Nanobody design against a hemolysin-type calcium-binding repeat protein

The target was the hemolysin-type calcium-binding repeat-containing protein from Cognatiyoonia sediminum.

Target sequence: MLIPLKGIFGDDTLDGGAGADHLFGGAGHDELYGGDDLDRDFLNGGSGSDVLTAGANDHLNGGAGADVFVIPIKADAVVDDYDATQDQLEVLYVVDTAPTLYLENNSEGLSLIAGDETVATFSHGTPIDLSQIKLIAA

Starting nanobody, numbered sequentially rather than by an antibody scheme: QVQLQESGGGLVQAGGSLRLSCAGSGRTSRILAMAWFRQAPGKEREFVSSIIFAGGFIVYRDSVKGRFTIARDNAANAVYLQMNSLKPEDTAVYYCAALARGDTEYYWGQGTQVTVSS

In silico complex, binder last:
């Protein structure tokens, strides 16, 4: 039986680990980690200002509040509810290979691309400002 | 607020192997990635390998692919670098580095010397 990981009230830290997981932060300022595997996880920050760190193929929903999406360059994540007025993107890239970022519309949505890698896909029409994306050398 | 300590360096003959370890302490829960760099005398510090914790994404410098393996201990704030088929040109001080969320610069260890003799 797969049991979702849940925070409740207060600032929680949830780590999905291995396997496909559903993480719910709840209220408060939560930190959600999809884990270090290739299985798709679903992260929902809930209310409050949350930090959601994607693993490979993860689906992220920040929820209400100003959220931070931390996405590795090879993640190919989906961000369901990016709010350009209050949310932020942080892209983790490989040291010494700073990427050129661009946006590409496709049948799935608006994709953020780094070099040849898809970082994340957003809903069509999401107003992504590339200059506001924080690049973090990893 | 993150302290890193390397170990496992030493003198080895060409063709031999060494395993470097890097242990983190302090505020390690926010570490996003760990990496190995090296610096030979008179040369600039160069990237060797990294692992991004989320997703487990690993990158190697081309010259070490197939010979070096980076790995994270599942339960620890530690990474390892297994170095096989060592060559004299691998001689360098090897540095562990960590990137924590909220920071734009790596935390660095003190370094461990690796010397490969012909």

All structures and binding changes described here were computed, not observed in experiments.

The first candidate combined A33->L in CDR1, I52->F in CDR2 and L99->N in CDR3, and was expected to bind far more weakly than the starting design, the initial reference. Binder A33 and L99 had rested against target A138, L99 also reaching I136, while I52 had met target P72, L92 and A138. The candidate could not be placed reliably. Crowding or added polarity on this nonpolar patch may have been responsible.

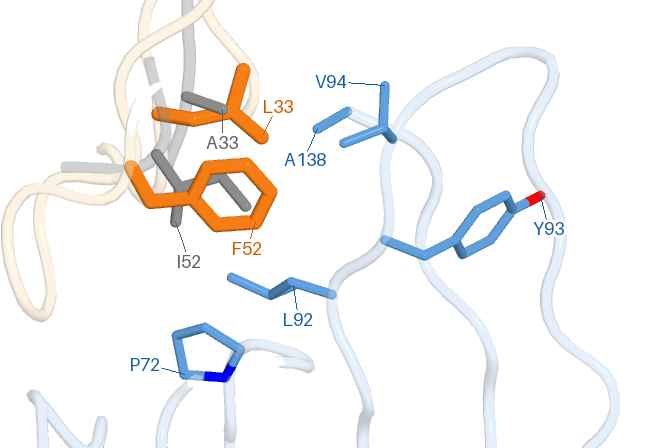
I52->F and A33->L near target P72, L92 and A138, with old side chains gray, new ones orange and target residues blue. In every panel, a dashed line is a polar contact in that particular model; the text follows the consensus of the predictions, so the two can differ.

With G55->P in CDR2 and T104->A in CDR3, the modelled complex appeared less stable than the reference. Binder G55 had formed a backbone hydrogen bond with target G35, and T104 had only grazed target K134. No dependable pose emerged. Proline restricts the backbone and lacks an amide hydrogen, so it may have disturbed that bond, though its effect was not isolated.

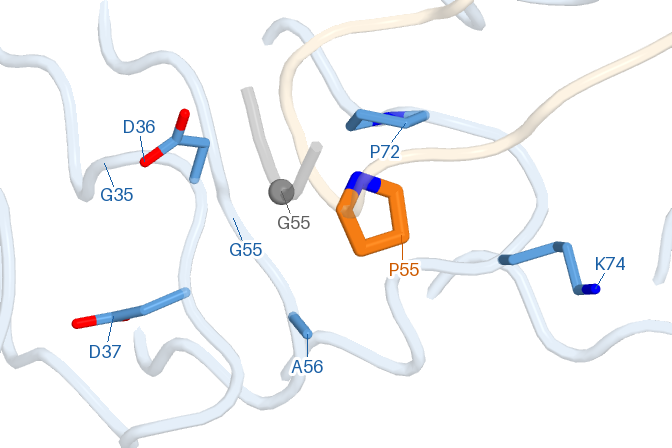
G55->P near target G35, D36 and D37.

L99->F made essentially no difference to predicted binding and was not kept. Leucine had contacted target I136 and A138, whereas phenylalanine met only I136. The site seemed to tolerate a larger hydrophobic group without rewarding it.

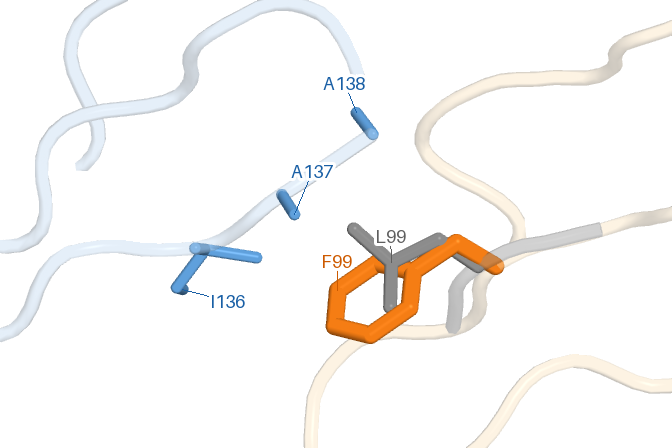
L99->F near target I136, A137 and A138.

Taken together, R101->L and T104->E in CDR3 appeared to favor binding in the model, and this candidate became the reference. Arginine had only brushed target V51, V70 and E90, while leucine settled against E31 and V51. Glutamate turned a glancing contact with target K134 into a salt bridge. Elsewhere, binder R30 added a salt bridge to target D15 and contact with Y33, and the binder A54 backbone hydrogen-bonded to Y33. Closer packing and charge pairing could both have helped.

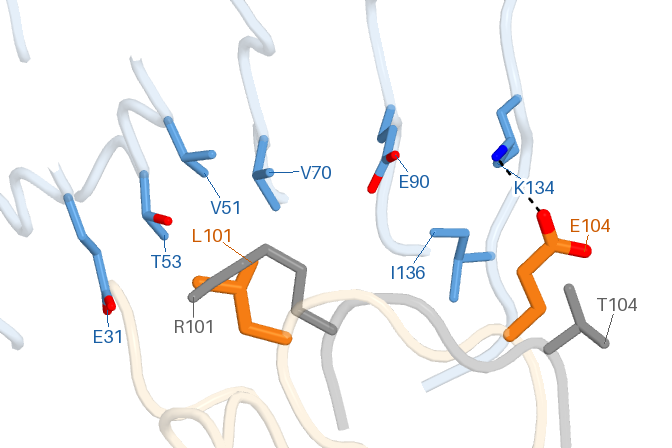
R101->L and T104->E near target E31, V51 and K134.

Versus the reference, a candidate with F53->D and A54->N in CDR2 and L101->I was predicted to bind far worse. Binder F53 had lain loosely beside target Y33 and D36, A54 against Y33, and L101 against E31 and V51. The new arrangement was uncertain. Aspartate might have been repelled by target D36, but any of the replacements could have contributed.

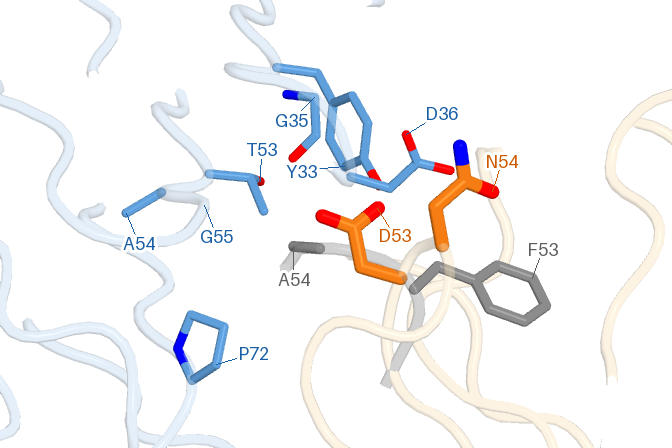
A54->N and F53->D, laid onto the earlier pose, near target Y33, G35 and D36.

On the next prediction, F53->K, G55->H and V59->L, all in CDR2, made binding much weaker. Binder F53 had skimmed target Y33 and D36, G55 had lightly touched the target loop from G35 to L38, and V59 had sat against target V94. No convincing complex formed. Histidine may have needed room that the glycine site lacked.

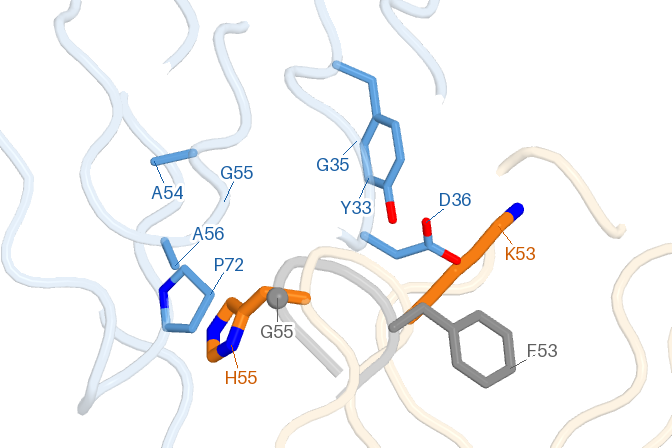
G55->H and F53->K, laid onto the earlier pose, near target Y33, G35 and D36.

F53->M alone was expected to weaken binding sharply. The model found no trustworthy placement, a result that the slight contacts of phenylalanine with target Y33 and D36 did not explain. The ring may have supported the shape of CDR2.

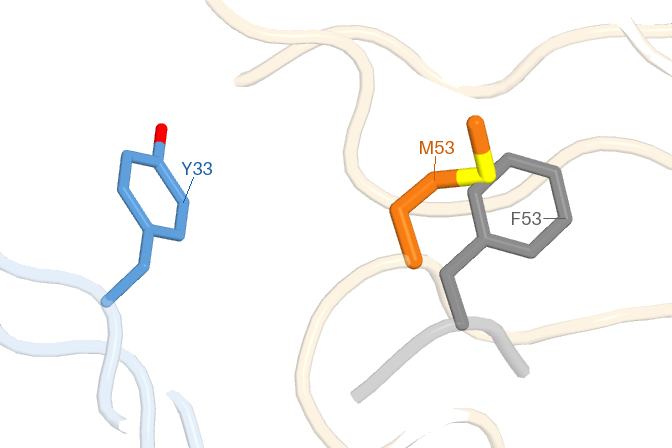
F53->M near target Y33.

Carrying S50->V in CDR2, the computed complex appeared more stable, and it became the reference. Serine had hydrogen-bonded to the backbone of target A138, whereas valine leaned on target V94. Contacts of binder A33 with target A138 and binder I52 with target L92 also dropped away. A nonpolar group evidently suited this spot well enough to outweigh those losses.

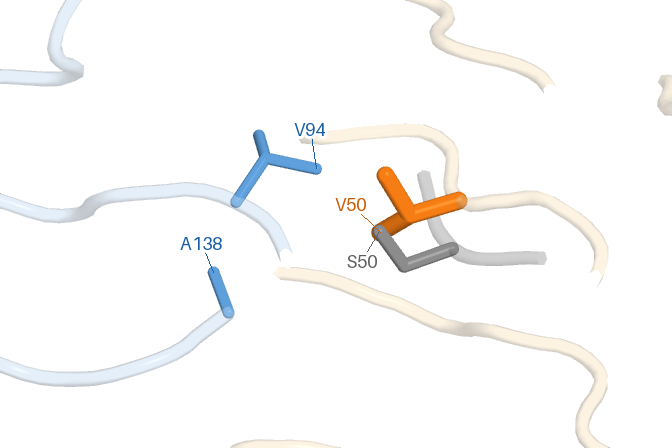
S50->V near target V94 and A138.

The predicted consequence of L32->N in CDR1 with F53->R was a large loss of binding. Binder L32 had nestled against target L92, and F53 had been at the fringe of target Y33, G35 and D36. The pose became unreliable. Asparagine would be a poor partner for leucine, though losing F53 might have been enough by itself.

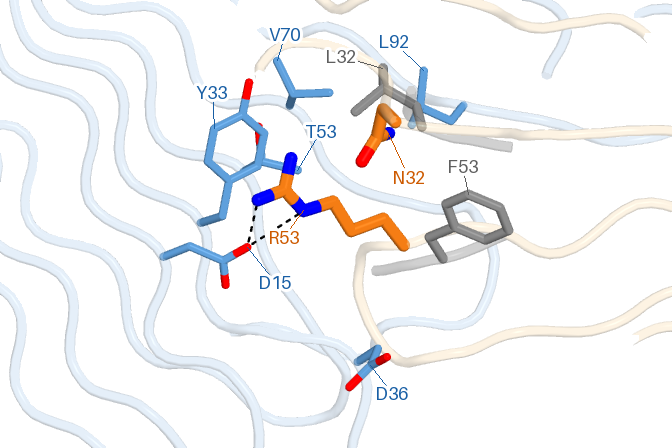
F53->R and L32->N near target Y33, D36 and L92.

Taken on its own, A33->I appeared to disfavor modelled binding strongly. Alanine had made only faint contact with target A138, and the isoleucine candidate had no clear binding position. A bulky side chain probably did not fit there, consistent with the earlier candidate containing leucine.

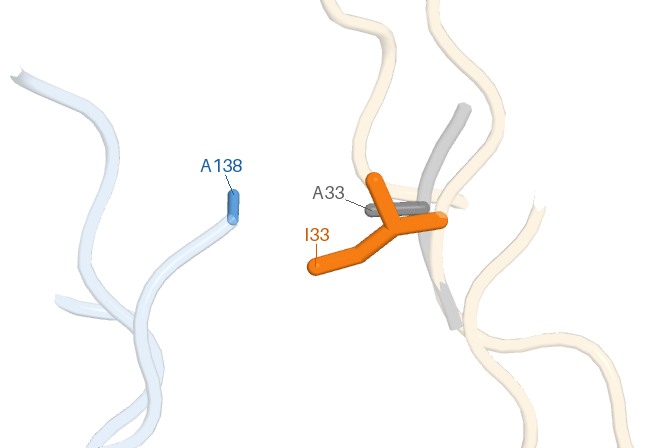
A33->I near target A138.

Versus the reference, A54->P was predicted to bind better, and it was carried forward. Alanine had touched target Y33 and hydrogen-bonded to it through the backbone. Proline gave up that bond but contacted target Y33, T53 and P72. Its compact ring may have filled the space more fully while stiffening the loop.

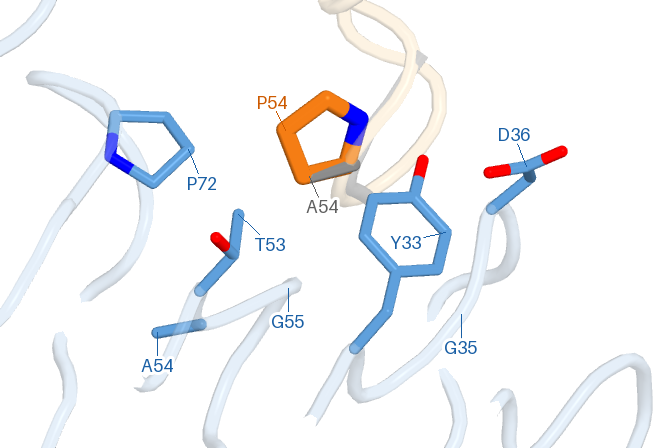
A54->P near target Y33, T53 and P72.

According to the model, A33->M, F53->W and the CDR3 replacement D103->N made binding far weaker. All three binder positions had made only marginal contacts: A33 with target A138, F53 with Y33, G35 and D36, and D103 with I136. The complex was poorly defined. This matched the earlier sensitivity of binder positions 33 and 53 and said little about 103.

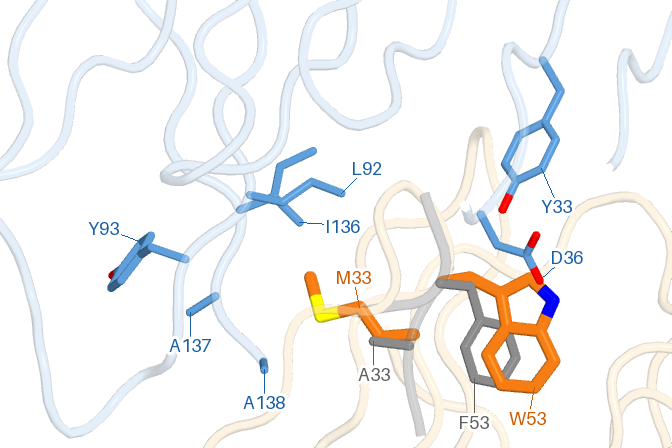
A33->M and F53->W near target Y33, D36 and A138.

R30->W in CDR1 with P54->F was expected to weaken binding greatly. Binder R30 had formed salt bridges with target D15 and E31 and lain against Y33, while P54 had fitted among target Y33, T53 and P72. No credible pose was found. Tryptophan could not supply the positive charge, and phenylalanine may have been too large.

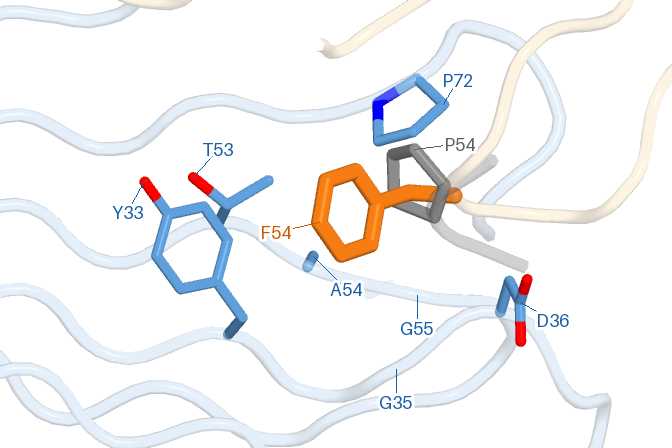
P54->F near target Y33, T53 and P72.

With L99->D, the predicted complex appeared far less stable than the reference. Leucine had covered target I136 and A138, and the aspartate candidate could not be positioned with confidence. Burying a charge against nonpolar groups is costly, which would explain why phenylalanine was tolerated here and aspartate was not.

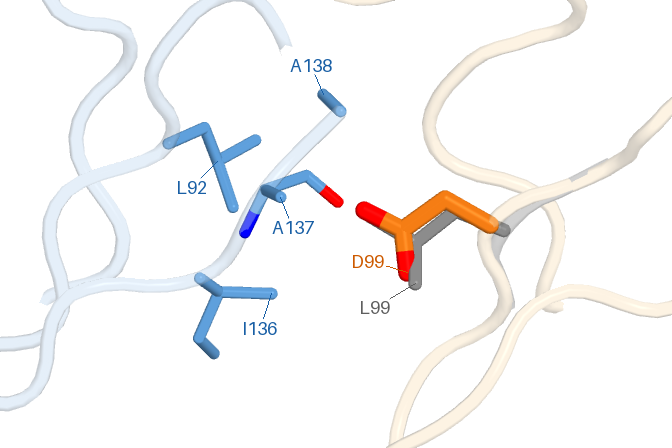
L99->D, laid onto the earlier pose, near target I136 and A138.

For P54->G, the computed consequence was a large loss of binding. Glycine traded the contacts with target Y33, T53 and P72 for a backbone hydrogen bond to D36. Binder L101 also lost contact with target E31, and binder E104 its packing against K134. Removing the side chain probably left a gap and loosened the loop.

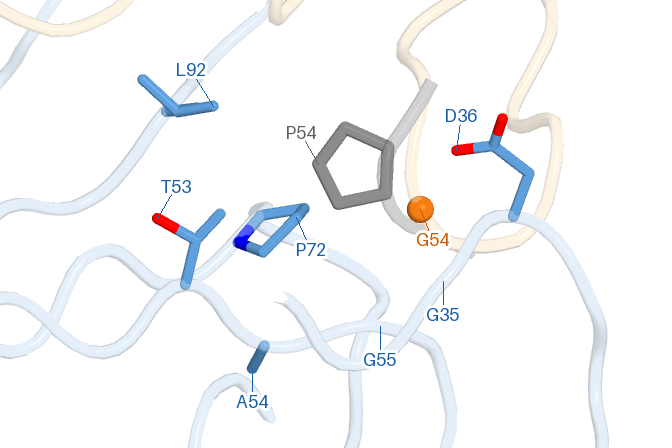
P54->G near target D36, T53 and P72.

Together, P54->A and G56->S in CDR2 and Y106->R in CDR3 appeared to favor binding in the model, and all were kept. Alanine gave up contact with target T53 and P72 but restored the backbone bond to Y33. Serine retained glycine's backbone bond with target D36 and added another hydrogen bond to that backbone. Arginine preserved tyrosine's contact and hydrogen bond with target A138 and also reached A137. Binder A33 and V50 gained contact with target A138, while binder F37 lost target V95. Since proline had earlier outperformed alanine, the benefit plausibly came from the other replacements, but none was tested separately.

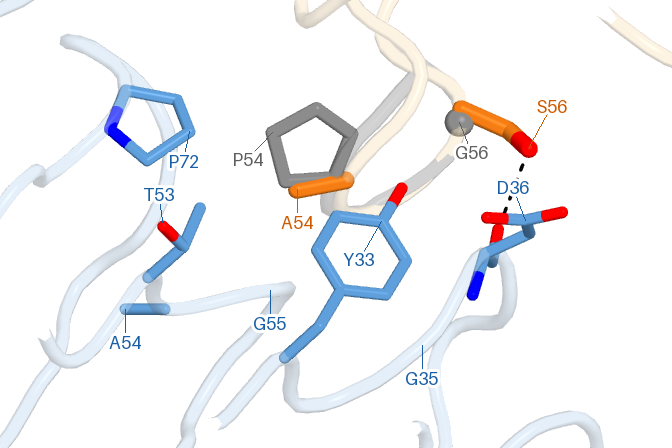
P54->A and G56->S near target Y33, G35 and D36.

This candidate was the best overall, with a confidently modelled interface and far stronger predicted binding than the start. It retained S50->V, G56->S, R101->L, T104->E and Y106->R.

Final sequence: QVQLQESGGGLVQAGGSLRLSCAGSGRTSRILAMAWFRQAPGKEREFVSVIIFAGSFIVYRDSVKGRFTIARDNAANAVYLQMNSLKPEDTAVYYCAALALGDEERYWGQGTQVTVSS

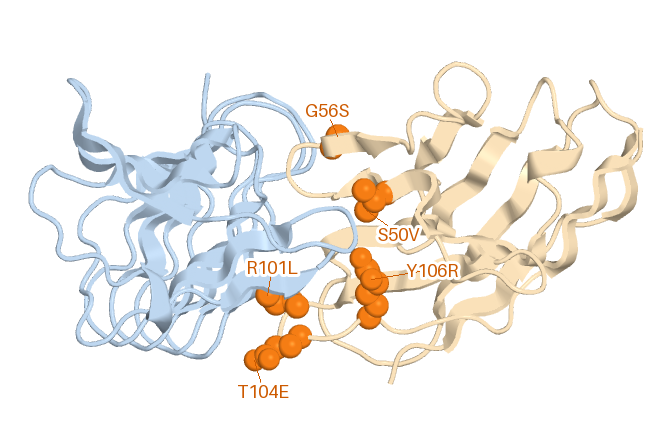
The final complex, with the target pale blue, the binder pale orange and side chains differing from the start as orange spheres.

Overall, the predictions favored hydrophobic binder residues at L32, V50, I52, F57, V59 and L99, covering target P72, L92, V94, I136 and A138, with L101 against target V51. Complementary charges accompanied them: binder R30 with target D15 and E31, framework R72 with target D36, and binder E104 with target K134. Binder R106 held target A137 and A138. Along target Y33 to D36, the model preferred compact, hydrogen-bonding CDR2 residues, with alanine or proline at 54, glycine at 55 and serine at 56. It disfavored enlarging binder A33, replacing F53, putting glycine at 54 or introducing aspartate at 99. Larger residues at 54 and 55 also fared poorly, although they were tested only alongside other replacements.